# Mutating a nanobody against a MarR family regulator

The target was a MarR family transcriptional regulator from Actinomycetes. Its binding site was mostly helical and mixed hydrophobic side chains with charged ones.

Target sequence: MNGDAPTSLAVRLRQAEAAIRGRLLPVLVEHGLSMEHWRIVAVVDDHPGIGMSSVAAAAVVPAATLTRHMDKLVELGLVVRHVDPADRRRVVVALSPRGRDLAALLRAEERLAAHPAALEVTGADTHLQVTG

Starting nanobody sequence: QVQLQESGGGLVQAGGSLRLSCAASGSTSNIKVMGWYRQAPGKLRELVAAISIDGTTYYADSVKGRFTISRDNAKNTVYLQMNSLKAEDTAVYYCNAYSRRGRIRSWYWGQGTQVTVSS

Here is the predicted structure of the unmutated complex.
Amino acid sequence: MNGDAPTSLAVRLRQAEAAIRGRLLPVLVEHGLSMEHWRIVAVVDDHPGIGMSSVAAAAVVPAATLTRHMDKLVELGLVVRHVDPADRRRVVVALSPRGRDLAALLRAEERLAAHPAALEVTGADTHLQVTG
Amino acid sequence: QVQLQESGGGLVQAGGSLRLSCAASGSTSNIKVMGWYRQAPGKLRELVAAISIDGTTYYADSVKGRFTISRDNAKNTVYLQMNSLKAEDTAVYYCNAYSRRGRIRSWYWGQGTQVTVSS
Repeated sequence: MNGDAPTSLAVRLRQAEAAIRGRLLPVLVEHGLSMEHWRIVAVVDDHPGIGMSSVAAAAVVPAATLTRHMDKLVELGLVVRHVDPADRRRVVVALSPRGRDLAALLRAEERLAAHPAALEVTGADTHLQVTG
Repeated sequence: QVQLQESGGGLVQAGGSLRLSCAASGSTSNIKVMGWYRQAPGKLRELVAAISIDGTTYYADSVKGRFTISRDNAKNTVYLQMNSLKAEDTAVYYCNAYSRRGRIRSWYWGQGTQVTVSS
């Protein structure tokens, strides 16, 4: 519709978020995860060894809920926690091998979702069905 | 591959209830999640509810406590019970199936069924 005129950044960000949610939520539901869990996993993937105190702001999740979310990610075997050898009062986190595999999957799907044309019609027929 | 057939849409007064059904047919053995999206005129499509084959559910905040998703795995059919309907629930509702075989992922969509909530 507006391929010739630039769409405002505010509109593009809303559209991108909707596209990401539409594509990723079924994948996340399969794994028992939320979008908040995904944001945490992505931040930890980008910053292995990040301190727990930094994760909430970086992942844009409420600090009050971070521990609960992280506990679930550890329970699911996606994140490991350990004490920082350089500062025994500091807890740091990294992805497990299974967590890294899941992150790679979700990043690939996120990249596809960030290109709205890939969600509208990606070689599919004229029905509202998307095939693999 | 996978075909999705929705039913149960229609016109209902505010406060009323509707039950949507979506039957999946074809190559259904790799379906992992089924669910319902909706889109109202002038709004972005949103995931309303989803359910995995092991029973894990998702609900959008706007429908929690009012909508219930359930699945009959033997029939590859999902149901959306919509109670306490509001005018804001008026939309085309699309069934969706997410299928995964190894690294291959597919999203299948129904044709959509109109739900109209009158005041």

Numbering ran sequentially along each chain, without an antibody scheme. Nothing was assayed; all structures and effects on binding were predicted by a model.

The site centred on target residues R21 to E30. Nanobody V33 and Y98 both lay against target P26 and E30, while R100 formed a salt bridge with that glutamate. Nanobody Y58 hydrogen-bonded to target R21, Y37 to the backbone of target G22, and W107 to the backbone of target R23. Each candidate was made from the current lead and compared with it.

## S52N

With S52N in place, predicted binding rose, and the candidate became the current lead. In CDR2, serine had only grazed target V29, whereas asparagine also brushed E30. The longer, neutral amide may have fitted this edge of the site better, although such light contacts explained little.

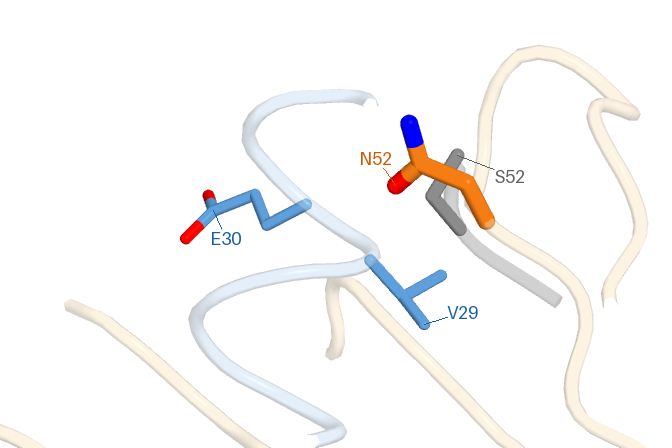
S52N beside target V29 and E30, with the old side chain gray, the new one orange and target residues blue. Here and below, any dashes link polar atoms that lie close in one sampled model; the description keeps to bonds found in a majority of the models.

## S29A

Had S29A been adopted, the target was expected to be held about as tightly, so the current lead stood. Neither residue made lasting contact with the target from this CDR1 position, which suggested that the hydroxyl was dispensable.

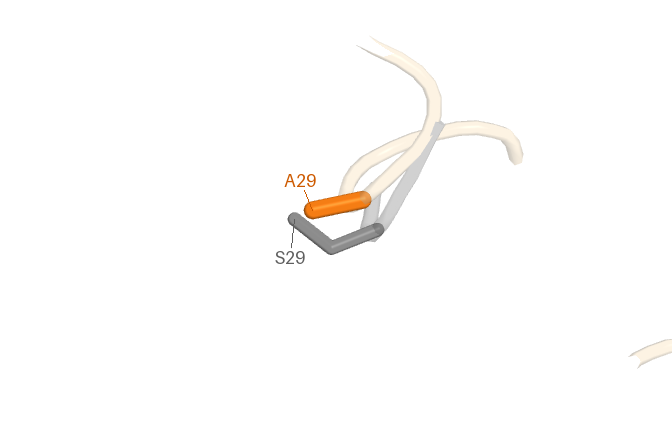
S29A, with no target residue near enough to be drawn.

## A50H+R100S+R105W+S106M

In the case of A50H+R100S+R105W+S106M, predicted affinity decreased sharply, and the candidate was dropped. A50 in CDR2 had rested on target V29. In CDR3, R100 had paired with target E30, R105 had leaned on target L105, and S106 had lacked a regular partner. The mutant could not be placed reliably. Crowding by histidine and removal of the arginine charges were plausible causes, but neither was isolated.

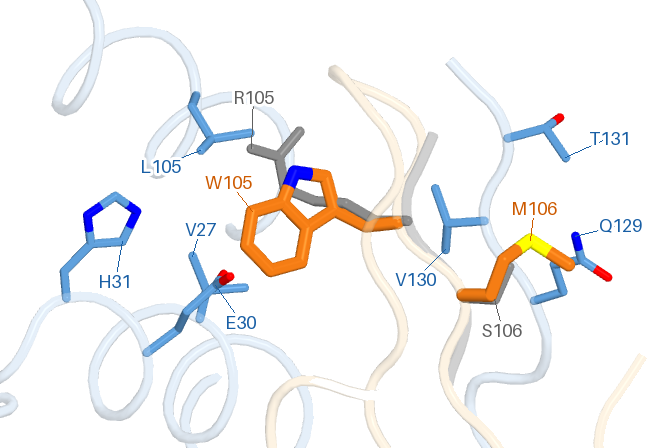
R105W and S106M overlaid on the earlier pose, near target residues including V27, E30, H31 and L105.

## N52D

With N52D in place, modelled binding fell steeply, and asparagine was retained. The light contacts with target V29 and E30 disappeared, and the nanobody moved. Because aspartate is close to asparagine in size, the likely difficulty was chemical: it brought a negative charge near target E30 and removed a hydrogen-bond donor.

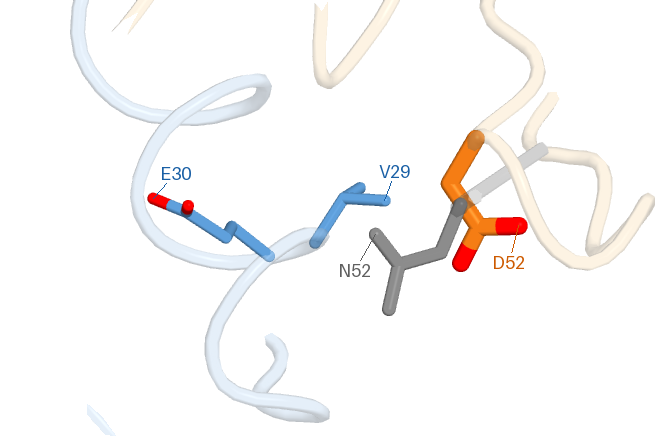
N52D beside target V29 and E30.

## A50G+N96D+Y98R+R100S

Had A50G+N96D+Y98R+R100S been adopted, the target was expected to be held more weakly, so it was set aside. G50 lost target V29, and D96 lost a glancing contact with target P26. Where Y98 had covered target P26, V27 and E30, arginine reached only P26, and S100 replaced the salt bridge to target E30 with a hydrogen bond. The nanobody shifted and its framework contacts rearranged. Thinner central packing probably contributed, though no single mutation could be blamed.

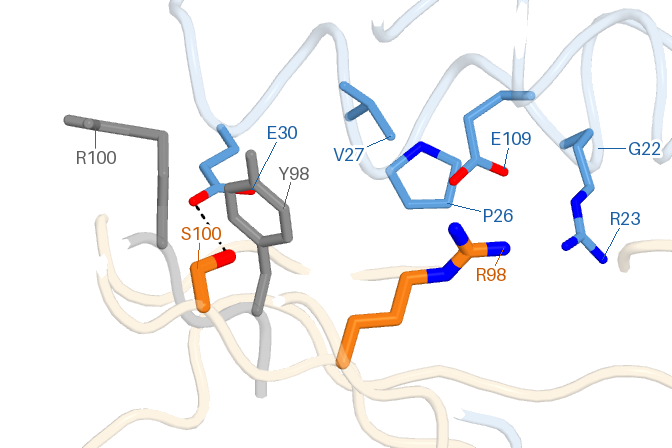
Y98R and R100S among target G22, R23, P26, V27, E30 and E109.

## Y98W

In the case of Y98W, computed affinity decreased greatly, and tyrosine stayed. Its ring had lain across target P26, V27 and E30, but the tryptophan variant gave no dependable arrangement of the complex. Aromatic character alone appeared insufficient here, perhaps because the larger indole did not fit.

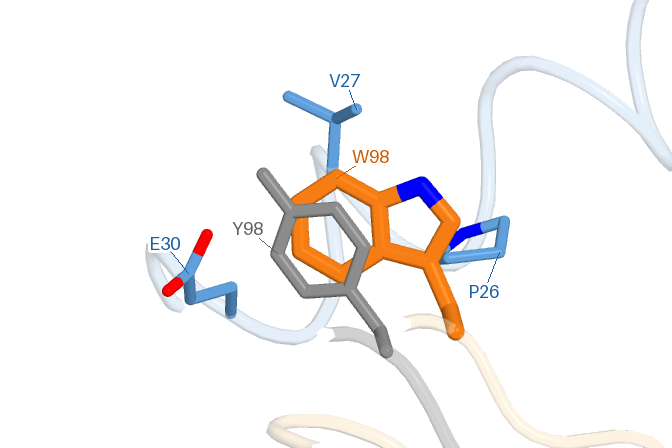
Y98W with target P26, V27 and E30.

## N30H+I53T+R105P+W107F

With N30H+I53T+R105P+W107F in place, predicted binding rose, and all four mutations entered the current lead. Nanobody positions 30 in CDR1 and 53 in CDR2 had no persistent target contact before or after. In CDR3, P105 kept the packing against target L105, while F107 gave up tryptophan's packing and backbone hydrogen bond at target R23 to lie against P26 and E109.

In the altered pose, N52 hydrogen-bonded to the backbone of target V29 and E30, and R103 formed a salt bridge with target D101. Meanwhile, L44 left target R14, and R100 stopped packing against target E30 but kept its salt bridge. The smaller ring and rigid proline may have allowed a better seating, but the credit belonged to the set.

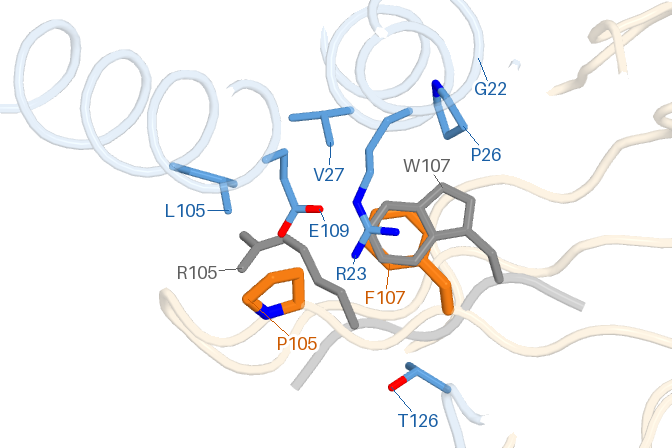
W107F and R105P near target residues including R23, P26, L105 and E109.

## V33R+N52L+R103K+P105D

Had V33R+N52L+R103K+P105D been adopted, the target was expected to be held far more weakly, and the current lead was kept. No trustworthy pose emerged. Charged residues had replaced V33, which sat against target P26, V29 and E30, and P105, which met target L105. Leucine could not reproduce the side-chain hydrogen bonds of N52, and lysine shortened the partner of target D101. Any of these could have contributed.

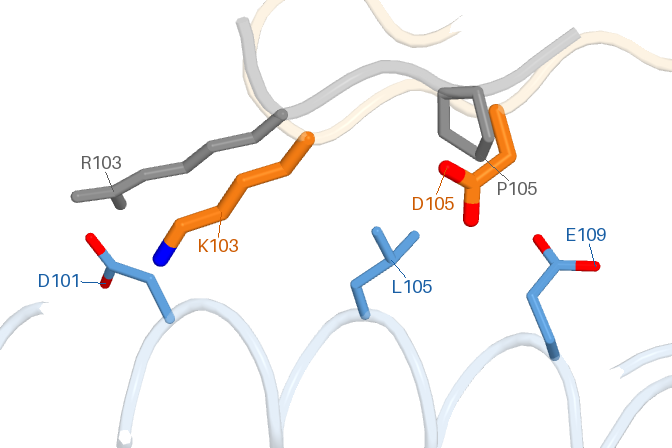
P105D and R103K overlaid on the earlier pose, with target D101, L105 and E109.

## F107Y

In the case of F107Y, predicted affinity decreased, so phenylalanine remained. Tyrosine preserved the packing against target P26 and E109 and added a hydrogen bond to E109. However, the nanobody moved, and V33 lost target P26 even as R103 gained packing against target D101. The new bond apparently failed to compensate for the disturbance at the centre.

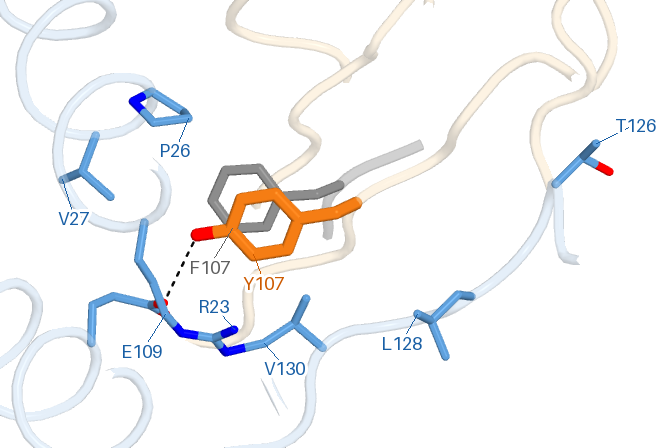
F107Y near target residues including R23, P26, V27 and E109.

## Y108W

With Y108W in place, computed binding fell sharply, and the mutation was discarded. This CDR3 tyrosine had rested against target A124 and D125, near the end of the target chain. Tryptophan found no stable contact and the pose changed, suggesting that the bulkier ring could not occupy the same place.

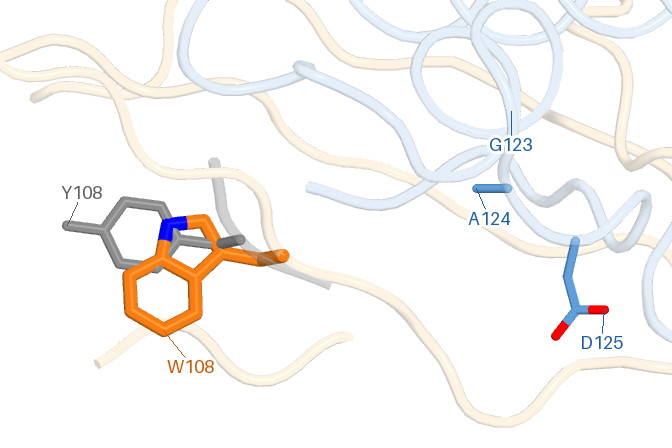
Y108W with target G123, A124 and D125.

## T56I

With T56I, the target was expected to be held more tightly, and this candidate became the current lead. Both side chains only skimmed target V29 and G32 from CDR2, but nearby N52 gained packing against target E30. Isoleucine keeps threonine's branching without its hydroxyl, which may have suited the neighbouring target valine and helped the loop settle.

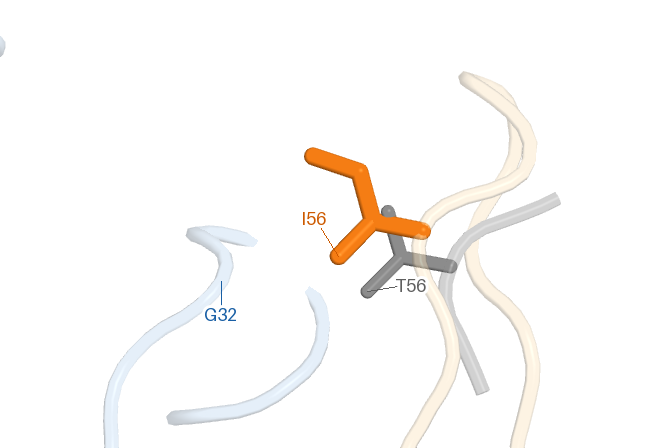
T56I beside target G32.

## Y58A+Y98E+R100K+P105I

In the case of Y58A+Y98E+R100K+P105I, modelled affinity decreased greatly, and the candidate was rejected. Its position on the target was uncertain. Y58A removed a CDR2 side chain that had covered target L25 and V29 and hydrogen-bonded to R21, while Y98E put an acid where a ring had met target E30. These seemed harsher changes than lysine at the salt bridge or isoleucine facing target L105, but their effects were not separated.

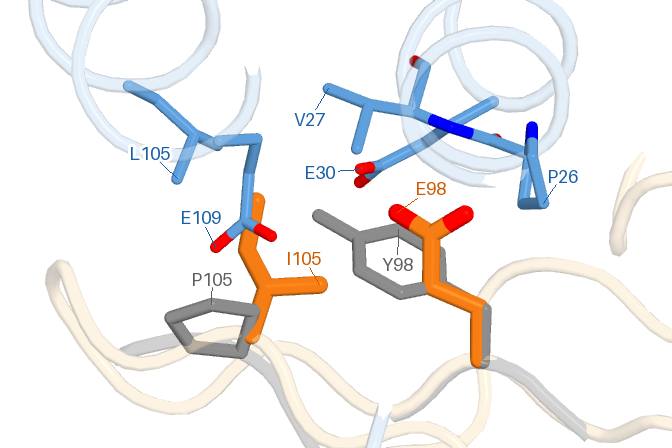
P105I and Y98E overlaid on the earlier pose, with target P26, V27, E30, L105 and E109.

## Y98H

With Y98H in place, predicted binding fell steeply, and tyrosine was again retained. Histidine still lay against target P26, V27 and E30 and added a hydrogen bond to the P26 backbone. Yet the nanobody shifted: V33 lost target P26, and Y37 and Y58 lost their hydrogen bonds to target G22 and R21. Y98 therefore seemed to help position the wider interface.

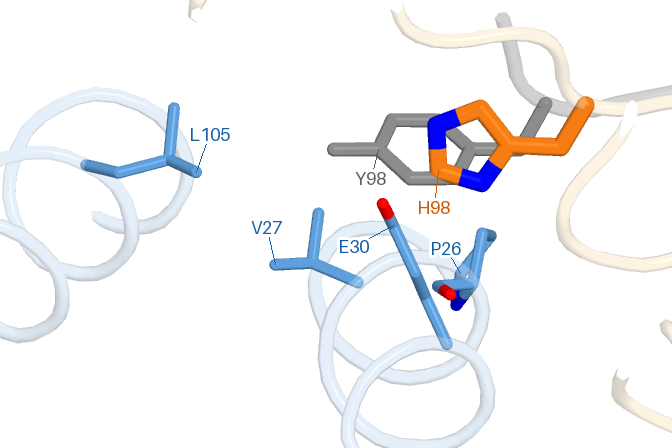
Y98H with target P26, V27, E30 and L105.

## S29A+H30N+I56T+R101P

Had S29A+H30N+I56T+R101P been adopted, the target was expected to be held much more weakly, so none was carried forward. Nanobody positions 29, 30 and 101 lacked lasting target contacts in either form, and T56 grazed only target V29. Y98 gained a hydrogen bond to target E30, but N52 lost its packing there and R103 its salt bridge to target D101. Reversing T56I probably cost something, and proline may have reshaped CDR3, though neither was isolated here.

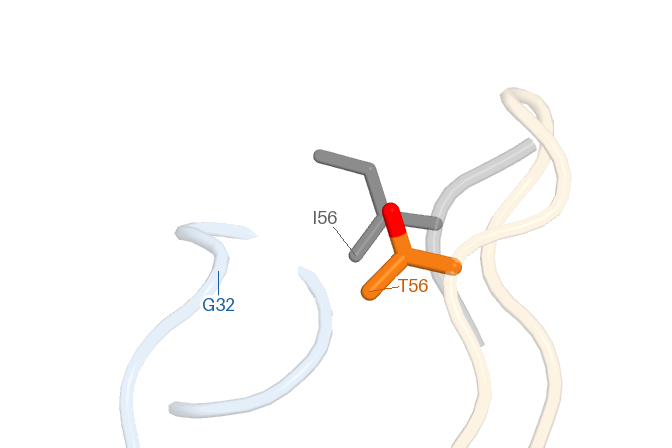
I56T beside target G32.

## V33L+Y58F+P105F+F107L

In the case of V33L+Y58F+P105F+F107L, computed affinity decreased sharply, and the current lead stood. The complex could not be modelled with confidence. The mutations enlarged V33 at the central patch and P105 against target L105, removed the Y58 hydroxyl available to target R21, and took the F107 ring from target P26. Hydrophobicity was apparently insufficient without a matching shape or polar partner.

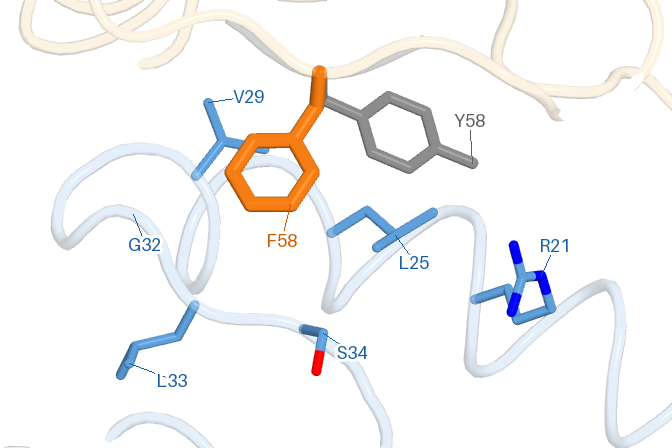
Y58F overlaid on the earlier pose, near target residues including R21, L25 and V29.

## R103S

With R103S in place, predicted binding stayed roughly level, and the current lead kept its arginine. Serine gave up the salt bridge to target D101 and merely brushed target L105. The ion pair seemed to contribute little, as is common where water competes for charged groups.

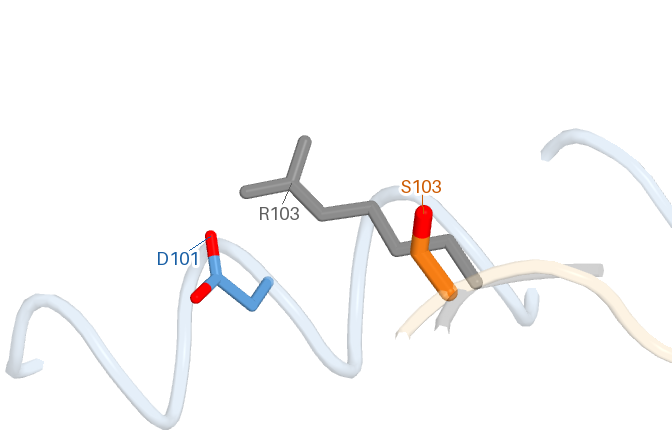
R103S beside target D101.

## K32S+Y98F+R103Y+P105I

Had K32S+Y98F+R103Y+P105I been adopted, the target was expected to be held far more weakly, and it was not pursued. In CDR1, S32 kept lysine's contact with target E30 and added a hydrogen bond, while F98 retained tyrosine's packing partners. Y103 traded the salt bridge for faint contact with target L128 and Q129. I105 lay against target L105 and E109, its backbone hydrogen-bonding to that of target H127. The pose moved and N52 lost its packing against target E30, but the contacts did not account for so large a decline.

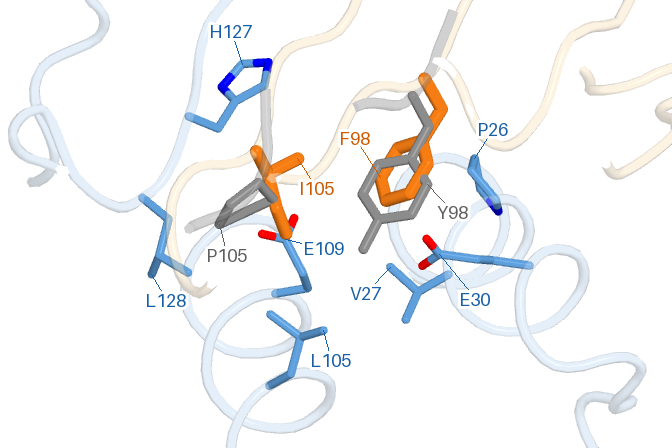
Y98F and P105I near target residues including P26, E30, L105 and H127.

## The resulting design

The best design was the T56I candidate, which carried N30H+S52N+I53T+T56I+R105P+W107F relative to the start. It was predicted to bind far better than the starting nanobody, and its interface was modelled with confidence.

Final nanobody sequence: QVQLQESGGGLVQAGGSLRLSCAASGSTSHIKVMGWYRQAPGKLRELVAAINTDGITYYADSVKGRFTISRDNAKNTVYLQMNSLKAEDTAVYYCNAYSRRGRIPSFYWGQGTQVTVSS

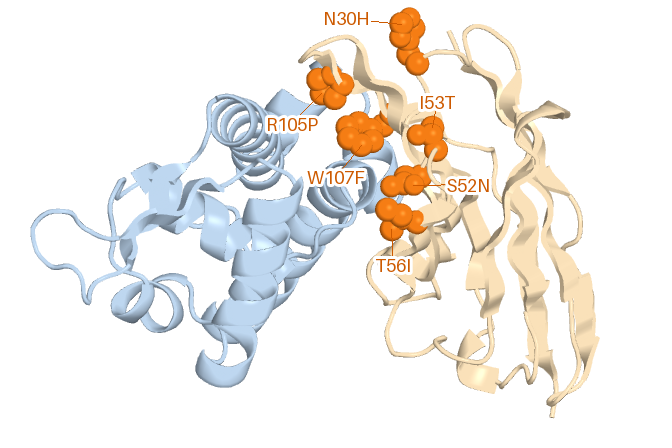
The final complex, with the target pale blue, the nanobody pale orange and side chains that differ from the start as orange spheres.

## What the predictions favored

The predictions favored a close fit around target P26, V29 and E30. Nanobody position 98 called for tyrosine, since tryptophan and histidine each fared far worse alone. Position 52 favored asparagine, a neutral donor able to reach the target backbone, over serine and especially aspartate. Isoleucine was preferred to threonine at 56, phenylalanine to tyrosine at 107, and tyrosine to tryptophan at 108.

The favored interface also held small hydrophobic V33 and A50, Y58 against target R21, R100 against target E30, and P105 against target L105, although these positions were only changed in combination. Framework Y37, L44 and L47 supplied further contacts and were never varied. Nanobody positions 29 and 103 tolerated alanine and serine, respectively.

The changes to avoid were an acid beside target E30, larger rings at nanobody positions 98 and 108, and new hydrogen bonds that came at the expense of central packing.